User: A tyrosine sits on a helix amid the site I want to understand, on the HTH-type transcriptional regulator MalT from Thiospirochaeta perfilievii.

The target sequence is: MILSAISDKKYKLIREYNLSIREVEIVELIVNGLSNNEIGSHLMISTSTVKKHVYNIFTKLNVGSRAQLILQVNRT

The starting binder, a nanobody, is: EVQLVESGGGLVQAGGSLRLSCAASGFTFRYNNLTWYRQAPGKEREWVAAIDIDGDTDYADSVKGRFTISRDNSKNTVYLQMNSLKPEDTAVYYCNVLVRRSSDDYDPYWGQGTQVTVSS

The predicted pose of the binder on its target:
């Protein structure tokens, strides 16, 4: 079930990879193709704050780029 | 060349403490986040703790309240104070940095690791 599969991915990101709820939101926006500026506008936070979150996400998922992040999330 | 050298590991009894150090060179230390990972035999490498350029910290749930990450920018060194150690903390501990290559691309660098063994 598509809704169940999406919930399973969110749960796994938080529980297994230690992402915060905010970090999961940012991951979802990245997977949907939003830039850091667009994420900032969507979440009403600065681009520099988004970049700080993106770096933390990359560290937690052990990736170095948005392309790698998208691949990692799709495998999760 | 980026180098990360971990030290301070060893054998300790459960309930004991160790302080790990990671000496860094080859990049601008104060402008980079530093991260500790660990890898137990037969397990995937797991994220443990991170400290950003502002000194803000974050921890895996399994170590919260027991481990403390800190940094000394004057010594290009990041530390992991490990208290109340448990046998499940037994692992090789790795220091890591993601060094920016471009806007959203980073190159990862790893140390060789330091062994922590906690006996029951």
């Amino acid at each position: 079930m598509i809704l169940s599969a999406i919930s399973d991915k969110k749960y796994k990101l938080i529980r297994e990879y230690n992402l915060s709820i905010r970090e999961v939101e940012i991951v979802e926006l990245i997977v949907n193709g939003l830039s850091n500026n667009e994420i900032g506008s969507h979440l009403m936070i600065s681009t520099s704050t988004v970049k700080k979150h993106v770096y933390n996400i990359f560290t937690k998922l052990n990736v170095g780029s948005r392309a790698q992040l998208i691949l990692q999330v799709n495998r999760t | 060349e980026v180098q990360l050298v971990e030290s301070g590991g060893g054998l300790v009894q459960a309930g004991g403490s160790l302080r790990l150090s990671c000496a860094a060179s080859g990049f601008t230390f104060r402008y980079n986040n530093l991260t500790w990972y660990r890898q137990a035999p037969g397990k995937e490498r797991e994220w443990v703790a991170a400290i950003d350029i502002d000194g803000d910290t974050d921890y895996a749930d399994s170590v919260k309240g027991r481990f403390t990450i800190s940094r000394d920018n004057s010594k290009n060194t990041v530390y992991l104070q490990m208290n109340s150690l448990k046998p499940e903390d037994t692992a090789v501990y790795y220091c890591n940095v993601l060094v920016r290559r471009s806007s959203d691309d980073y190159d990862p660098y790893w140390g060789q690791g330091t062994q922590v063994t906690v006996s029951s």

How do they meet?

Expert: All structures and effects here come from comparing computed models, not from measurement. Numbering runs sequentially along each chain, without an antibody scheme.

That tyrosine is target Tyr55, and binder Asn33 in CDR1 and Leu98 and Tyr106 in CDR3 gather around it. Aspartates in CDR2 pair with target Lys52 and Lys60, while framework residues meet target Thr59. This design is our first template, and any variant that improves on the template takes its place.

User: What does p.Ser103Asp in CDR3 do?

Expert: It is computed to be favorable. Serine has no lasting partner, whereas aspartate lies against target Lys51 and forms a salt bridge. Neighboring binder Asp104 also gains contact with target Phe58 and a salt bridge to Arg66, suggesting that the charge pair steadies the loop. Asp103 enters the template.

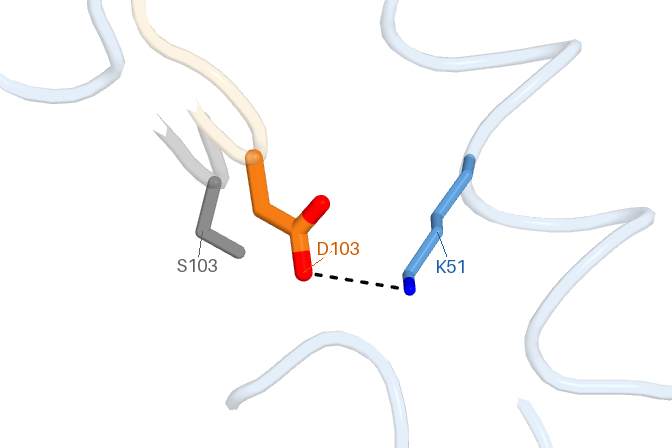
The p.Ser103Asp replacement beside target Lys51, with the old side chain gray, the new one orange and target residues blue. Throughout, dashed lines are the polar contacts of just the one model drawn; a bond that most other predictions lack is treated as absent in the text.

User: And p.Ala50Pro + p.Asp52Met in CDR2?

Expert: The pair is expected to reduce affinity. Binder position 50 only grazes the target either way. Methionine rests against target Lys52 and Tyr55 but gives up the salt bridge to Lys52, and binder Asn32 and Asn33 lose hydrogen bonds. Either replacement could be responsible, and neither is kept.

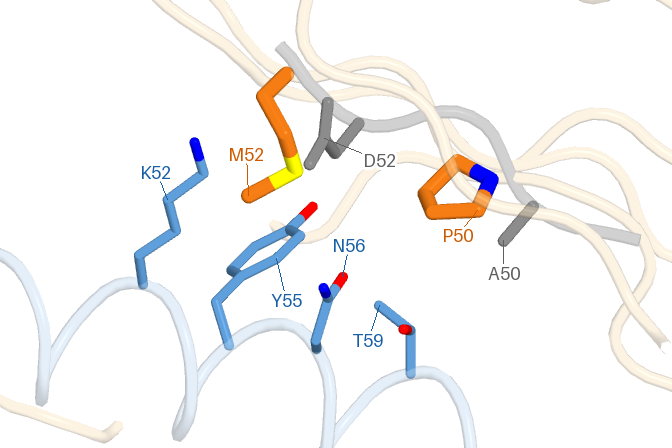
The p.Ala50Pro + p.Asp52Met replacements with target Lys52, Tyr55, Asn56 and Thr59.

User: What about reversing a charge with p.Asp103Arg?

Expert: That is computed to be unfavorable. The salt bridge to target Lys51 disappears, and arginine finds no steady partner, plausibly because both side chains are positive. Binder Asp104 also loses contacts with target Asn36, Phe58 and Arg66. Asp103 stays.

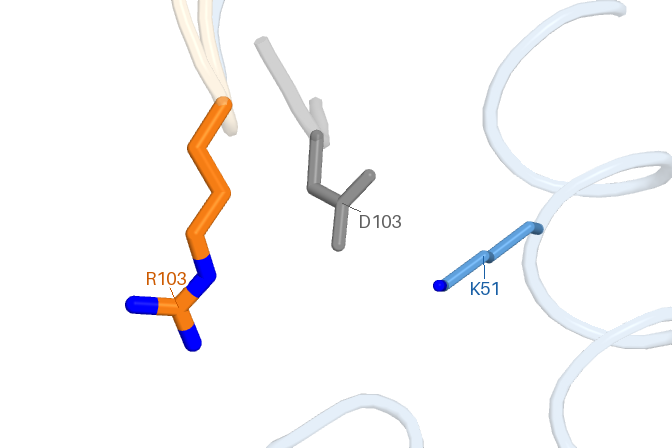
The p.Asp103Arg replacement with target Lys51.

User: How does p.Asp105Ser in CDR3 fare?

Expert: Reduced affinity is expected, so the template stands. Both residues merely brush target Gly64, but binder Asp104 again loses contacts with target Asn36, Phe58 and Arg66. Asp105 may therefore act indirectly, by shaping the loop that presents its neighbor.

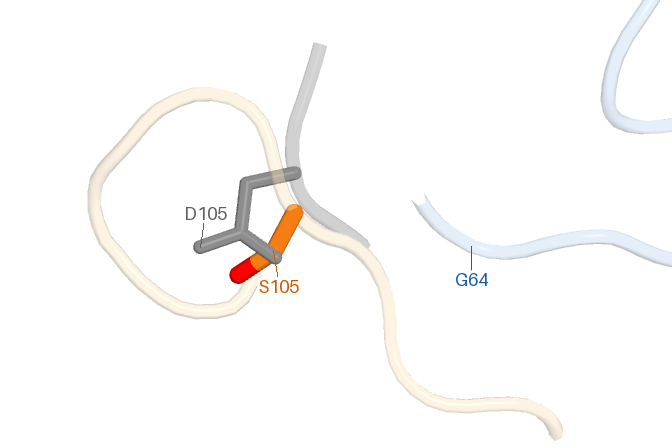
The p.Asp105Ser replacement with target Gly64.

User: And next door, p.Tyr106Asp?

Expert: It is computed to be strongly unfavorable and is dropped. Tyrosine lies against target Tyr55 and Phe58 while its backbone hydrogen-bonds to that of Gly64. With aspartate, the binder cannot be placed reliably. A small charged group is probably a poor substitute for a ring on this aromatic patch.

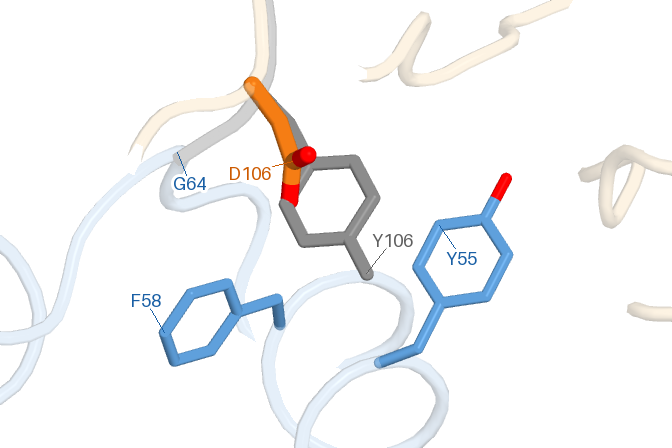
The p.Tyr106Asp variant laid onto the template's pose, with target Tyr55, Phe58 and Gly64.

User: What happens with p.Asp58Trp in CDR2?

Expert: This variant is expected to enhance affinity. Aspartate forms a salt bridge with target Lys60, while tryptophan spreads over both Lys60 and Asn56. Lysine's long hydrocarbon stem can support a broad ring, which may outweigh the lost charge pair and the contacts that binder Tyr37 and Trp47 give up. Trp58 is carried forward.

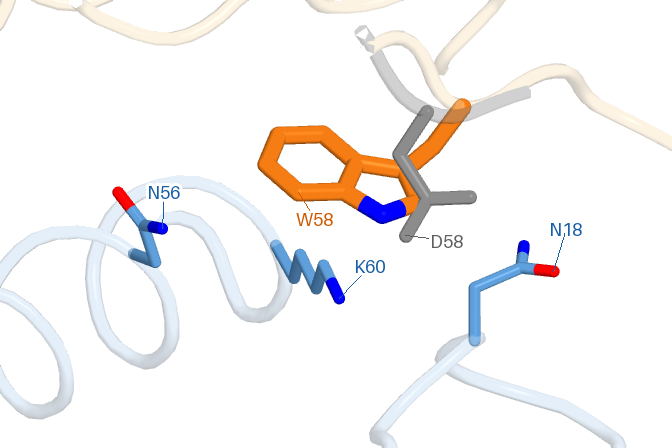
The p.Asp58Trp replacement with target Asn18, Asn56 and Lys60.

User: What about p.Leu98Asp in CDR3?

Expert: A large reduction in affinity is expected. Leucine touches target Phe58 and hydrogen-bonds through its backbone to Tyr55, while the variant has no trustworthy arrangement on the target. Burying a carboxylate against phenylalanine is likely costly, since it sheds water without gaining a polar partner. Leu98 remains.

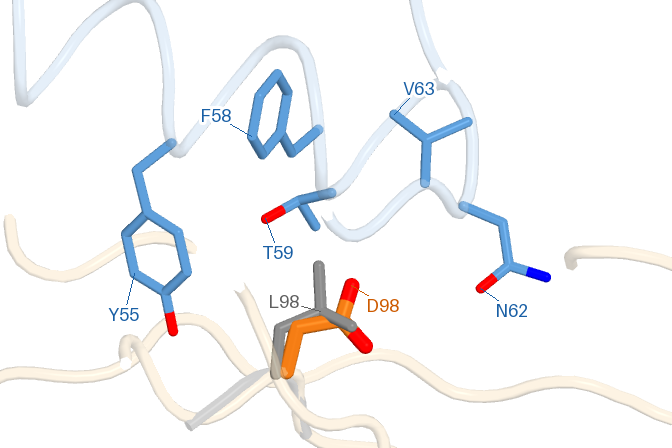
The p.Leu98Asp variant laid onto the template's pose, with target Tyr55, Phe58, Thr59, Asn62 and Val63.

User: And p.Asp56Glu + p.Arg101Lys?

Expert: Together they are computed to be favorable, and both join the template. Each preserves its charge, and neither position 56 in CDR2 nor 101 in CDR3 holds a steady target contact before or after. The contacts do not explain the gain, and neither replacement can be credited alone.

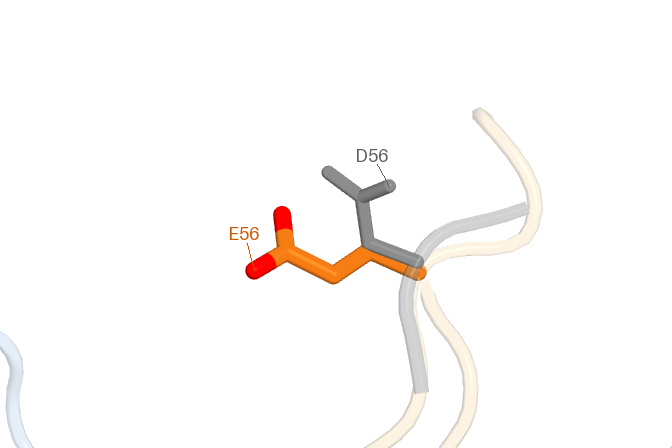
The p.Asp56Glu replacement, with no target residue near enough to draw.

User: What if p.Trp58Asp now restores the original residue?

Expert: The reversal is expected to reduce affinity sharply. The salt bridge to target Lys60 returns, along with some framework contacts, but the ring's contact with target Asn56 goes, as does binder Asp52's hydrogen bond to that residue. Covering this surface seems to matter more than pairing its charge, and Trp58 stays.

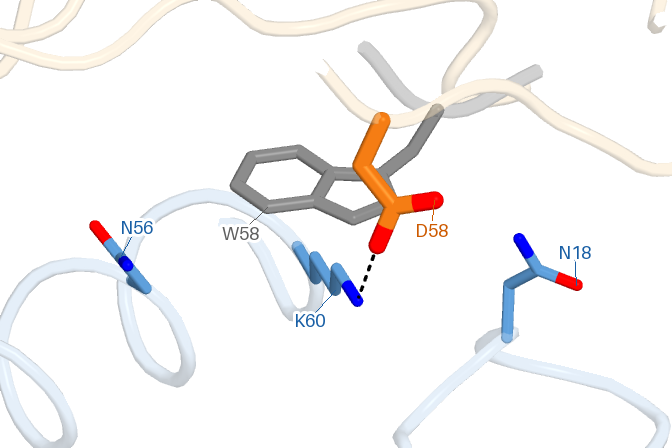
The p.Trp58Asp replacement with target Asn18, Asn56 and Lys60.

User: How does p.Asn33Arg in CDR1 compare?

Expert: It is computed to be highly unfavorable. Asparagine hydrogen-bonds to target Asn56 and Thr59, and through its backbone to Tyr55. Arginine still reaches all three, but brings a positive charge near target Lys52, and binder Asn32 and Asp52 lose hydrogen bonds. Repulsion and extra bulk may outweigh the framework contacts it gains. The template is unchanged.

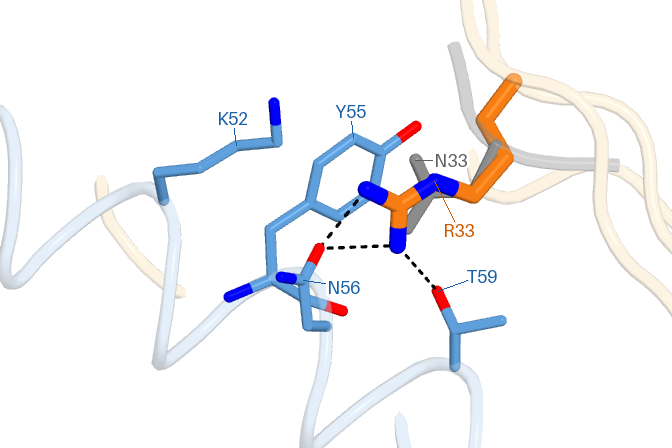
The p.Asn33Arg replacement with target Lys52, Tyr55, Asn56 and Thr59.

User: What of p.Asp104Tyr + p.Tyr106Asn in CDR3?

Expert: Affinity is expected to fall steeply, and both are discarded. In the template, Asp104 pairs with target Arg66, hydrogen-bonds to Asn36 and touches Val54 and Phe58, while binder Tyr106 covers the aromatic patch. The variant yields no dependable model of the complex. Losing the charge at 104, the ring at 106, or both could account for it.

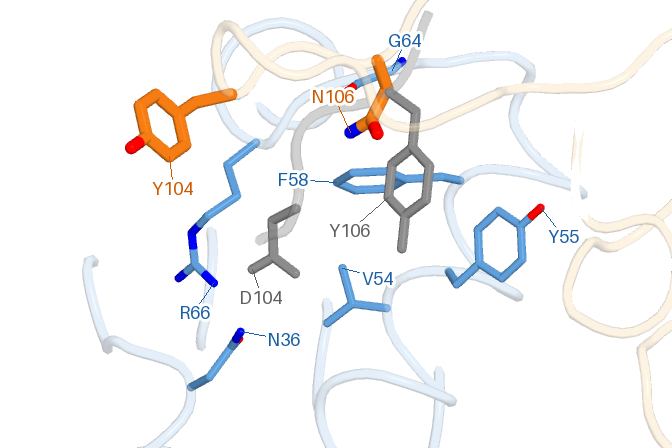
The p.Asp104Tyr + p.Tyr106Asn variant laid onto the template's pose, with target Asn36, Val54, Tyr55, Phe58, Gly64 and Arg66.

User: And p.Tyr59Trp in CDR2?

Expert: It is computed to be roughly neutral. Either residue hydrogen-bonds to target Asn18 through its backbone, which probably explains why exchanging the rings matters little. The template keeps Tyr59.

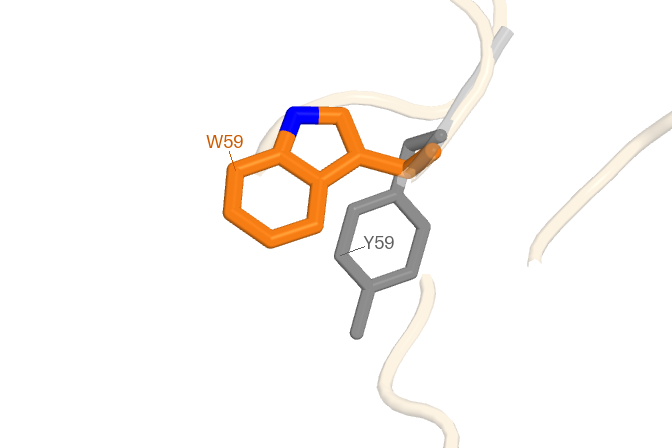
The p.Tyr59Trp replacement, with no target residue close enough to show.

User: What does p.Asp103Thr do?

Expert: Threonine is expected to reduce affinity and is not adopted. It loses the salt bridge to target Lys51 without making another steady contact, and binder Asp104 slips off target Val54 and Phe58. Polarity without negative charge appears insufficient here.

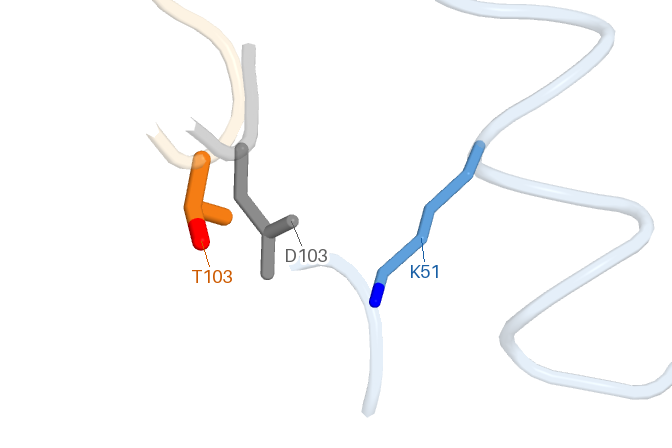
The p.Asp103Thr replacement with target Lys51.

User: How about p.Asn33Leu?

Expert: The computed effect is strongly unfavorable, leaving the binder's placement uncertain. Leucine is near asparagine in size, but its side chain cannot hydrogen-bond to target Asn56 or Thr59. Taken with the arginine variant, this suggests the position needs to be both compact and polar. Asn33 is retained.

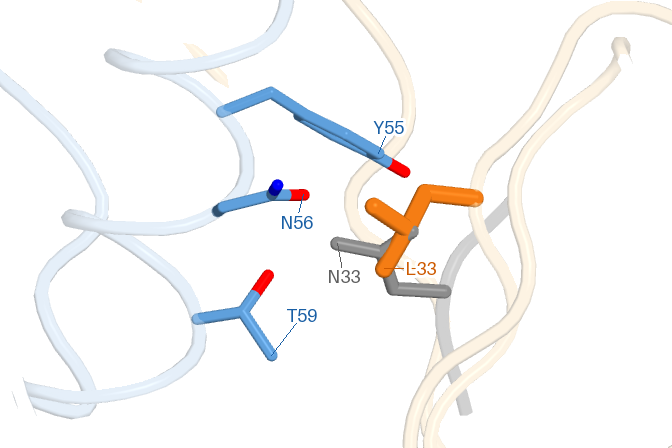
The p.Asn33Leu replacement with target Tyr55, Asn56 and Thr59.

User: And p.Asp52Thr + p.Asp105Ser?

Expert: This combination is computed to be unfavorable and is set aside. Binder Asp52 hydrogen-bonds to target Asn56 in the current template, whereas threonine only skims it. Position 105 stays at the fringe of target Gly64 and Ser65, yet binder Asp103 loses its salt bridge and Asp104 loses contacts. Since p.Asp105Ser is unfavorable alone in an earlier template, threonine's share is unclear.

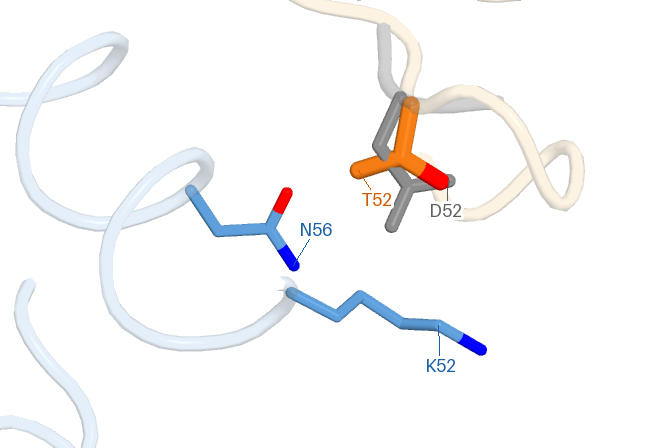
The p.Asp52Thr replacement with target Lys52 and Asn56.

User: What about p.Asp103Gly?

Expert: It is expected to reduce affinity greatly, so Asp103 stays. The salt bridge to target Lys51 vanishes, and binder Asp104 no longer rests against target Val54, Phe58 or Arg66. Beyond removing the charge, glycine may loosen the loop, which would explain a larger penalty than threonine's.

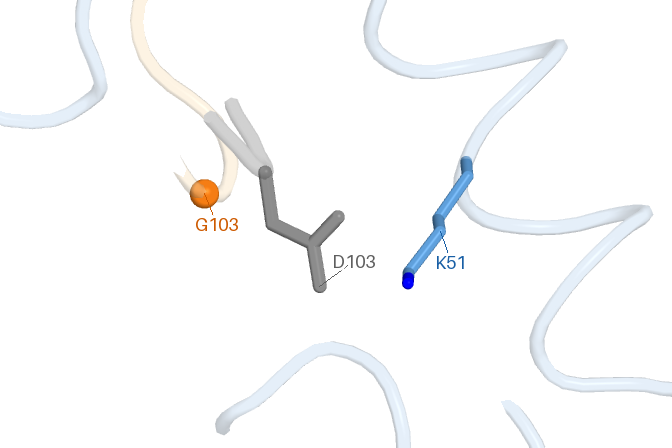
The p.Asp103Gly replacement with target Lys51.

User: Which design is best overall?

Expert: The one carrying p.Asp56Glu + p.Asp58Trp + p.Arg101Lys + p.Ser103Asp. It is computed to be far more favorable than the start, and its interface is predicted with confidence.

Its sequence is: EVQLVESGGGLVQAGGSLRLSCAASGFTFRYNNLTWYRQAPGKEREWVAAIDIDGETWYADSVKGRFTISRDNSKNTVYLQMNSLKPEDTAVYYCNVLVRKSDDDYDPYWGQGTQVTVSS

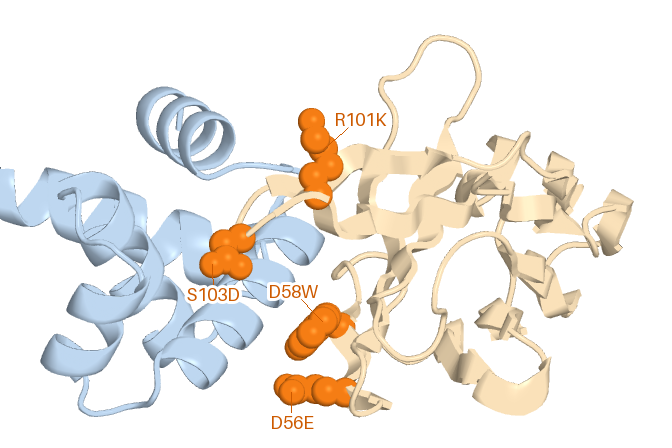
The whole final complex, with the target pale blue, the binder pale orange and side chains that differ from the start as orange spheres.

User: So what does this target want from a binder?

Expert: The predictions favor nonpolar cover for the patch around target Tyr55 and Phe58, supplied by binder Leu98 and Tyr106. Beside it, they favor a compact hydrogen-bonding residue, binder Asn33, facing target Asn56 and Thr59, and a broad ring, binder Trp58, across target Asn56 and Lys60.

Around this center, acidic side chains suit the target's basic residues: binder Asp103 meets target Lys51, and binder Asp104 meets target Arg66, with Asp105 apparently supporting their loop. Binder Asp54 and Asp61 pair with target Lys52 and Arg15 respectively, though no variant tests them.

The predictions disfavor aspartate against the aromatic patch, a long positive or nonpolar residue at binder position 33, and loss of the acid at 103 or 105. Yet a nearby lysine does not always call for an acid: at binder position 58, tryptophan is expected to give higher affinity than the salt-bridging aspartate.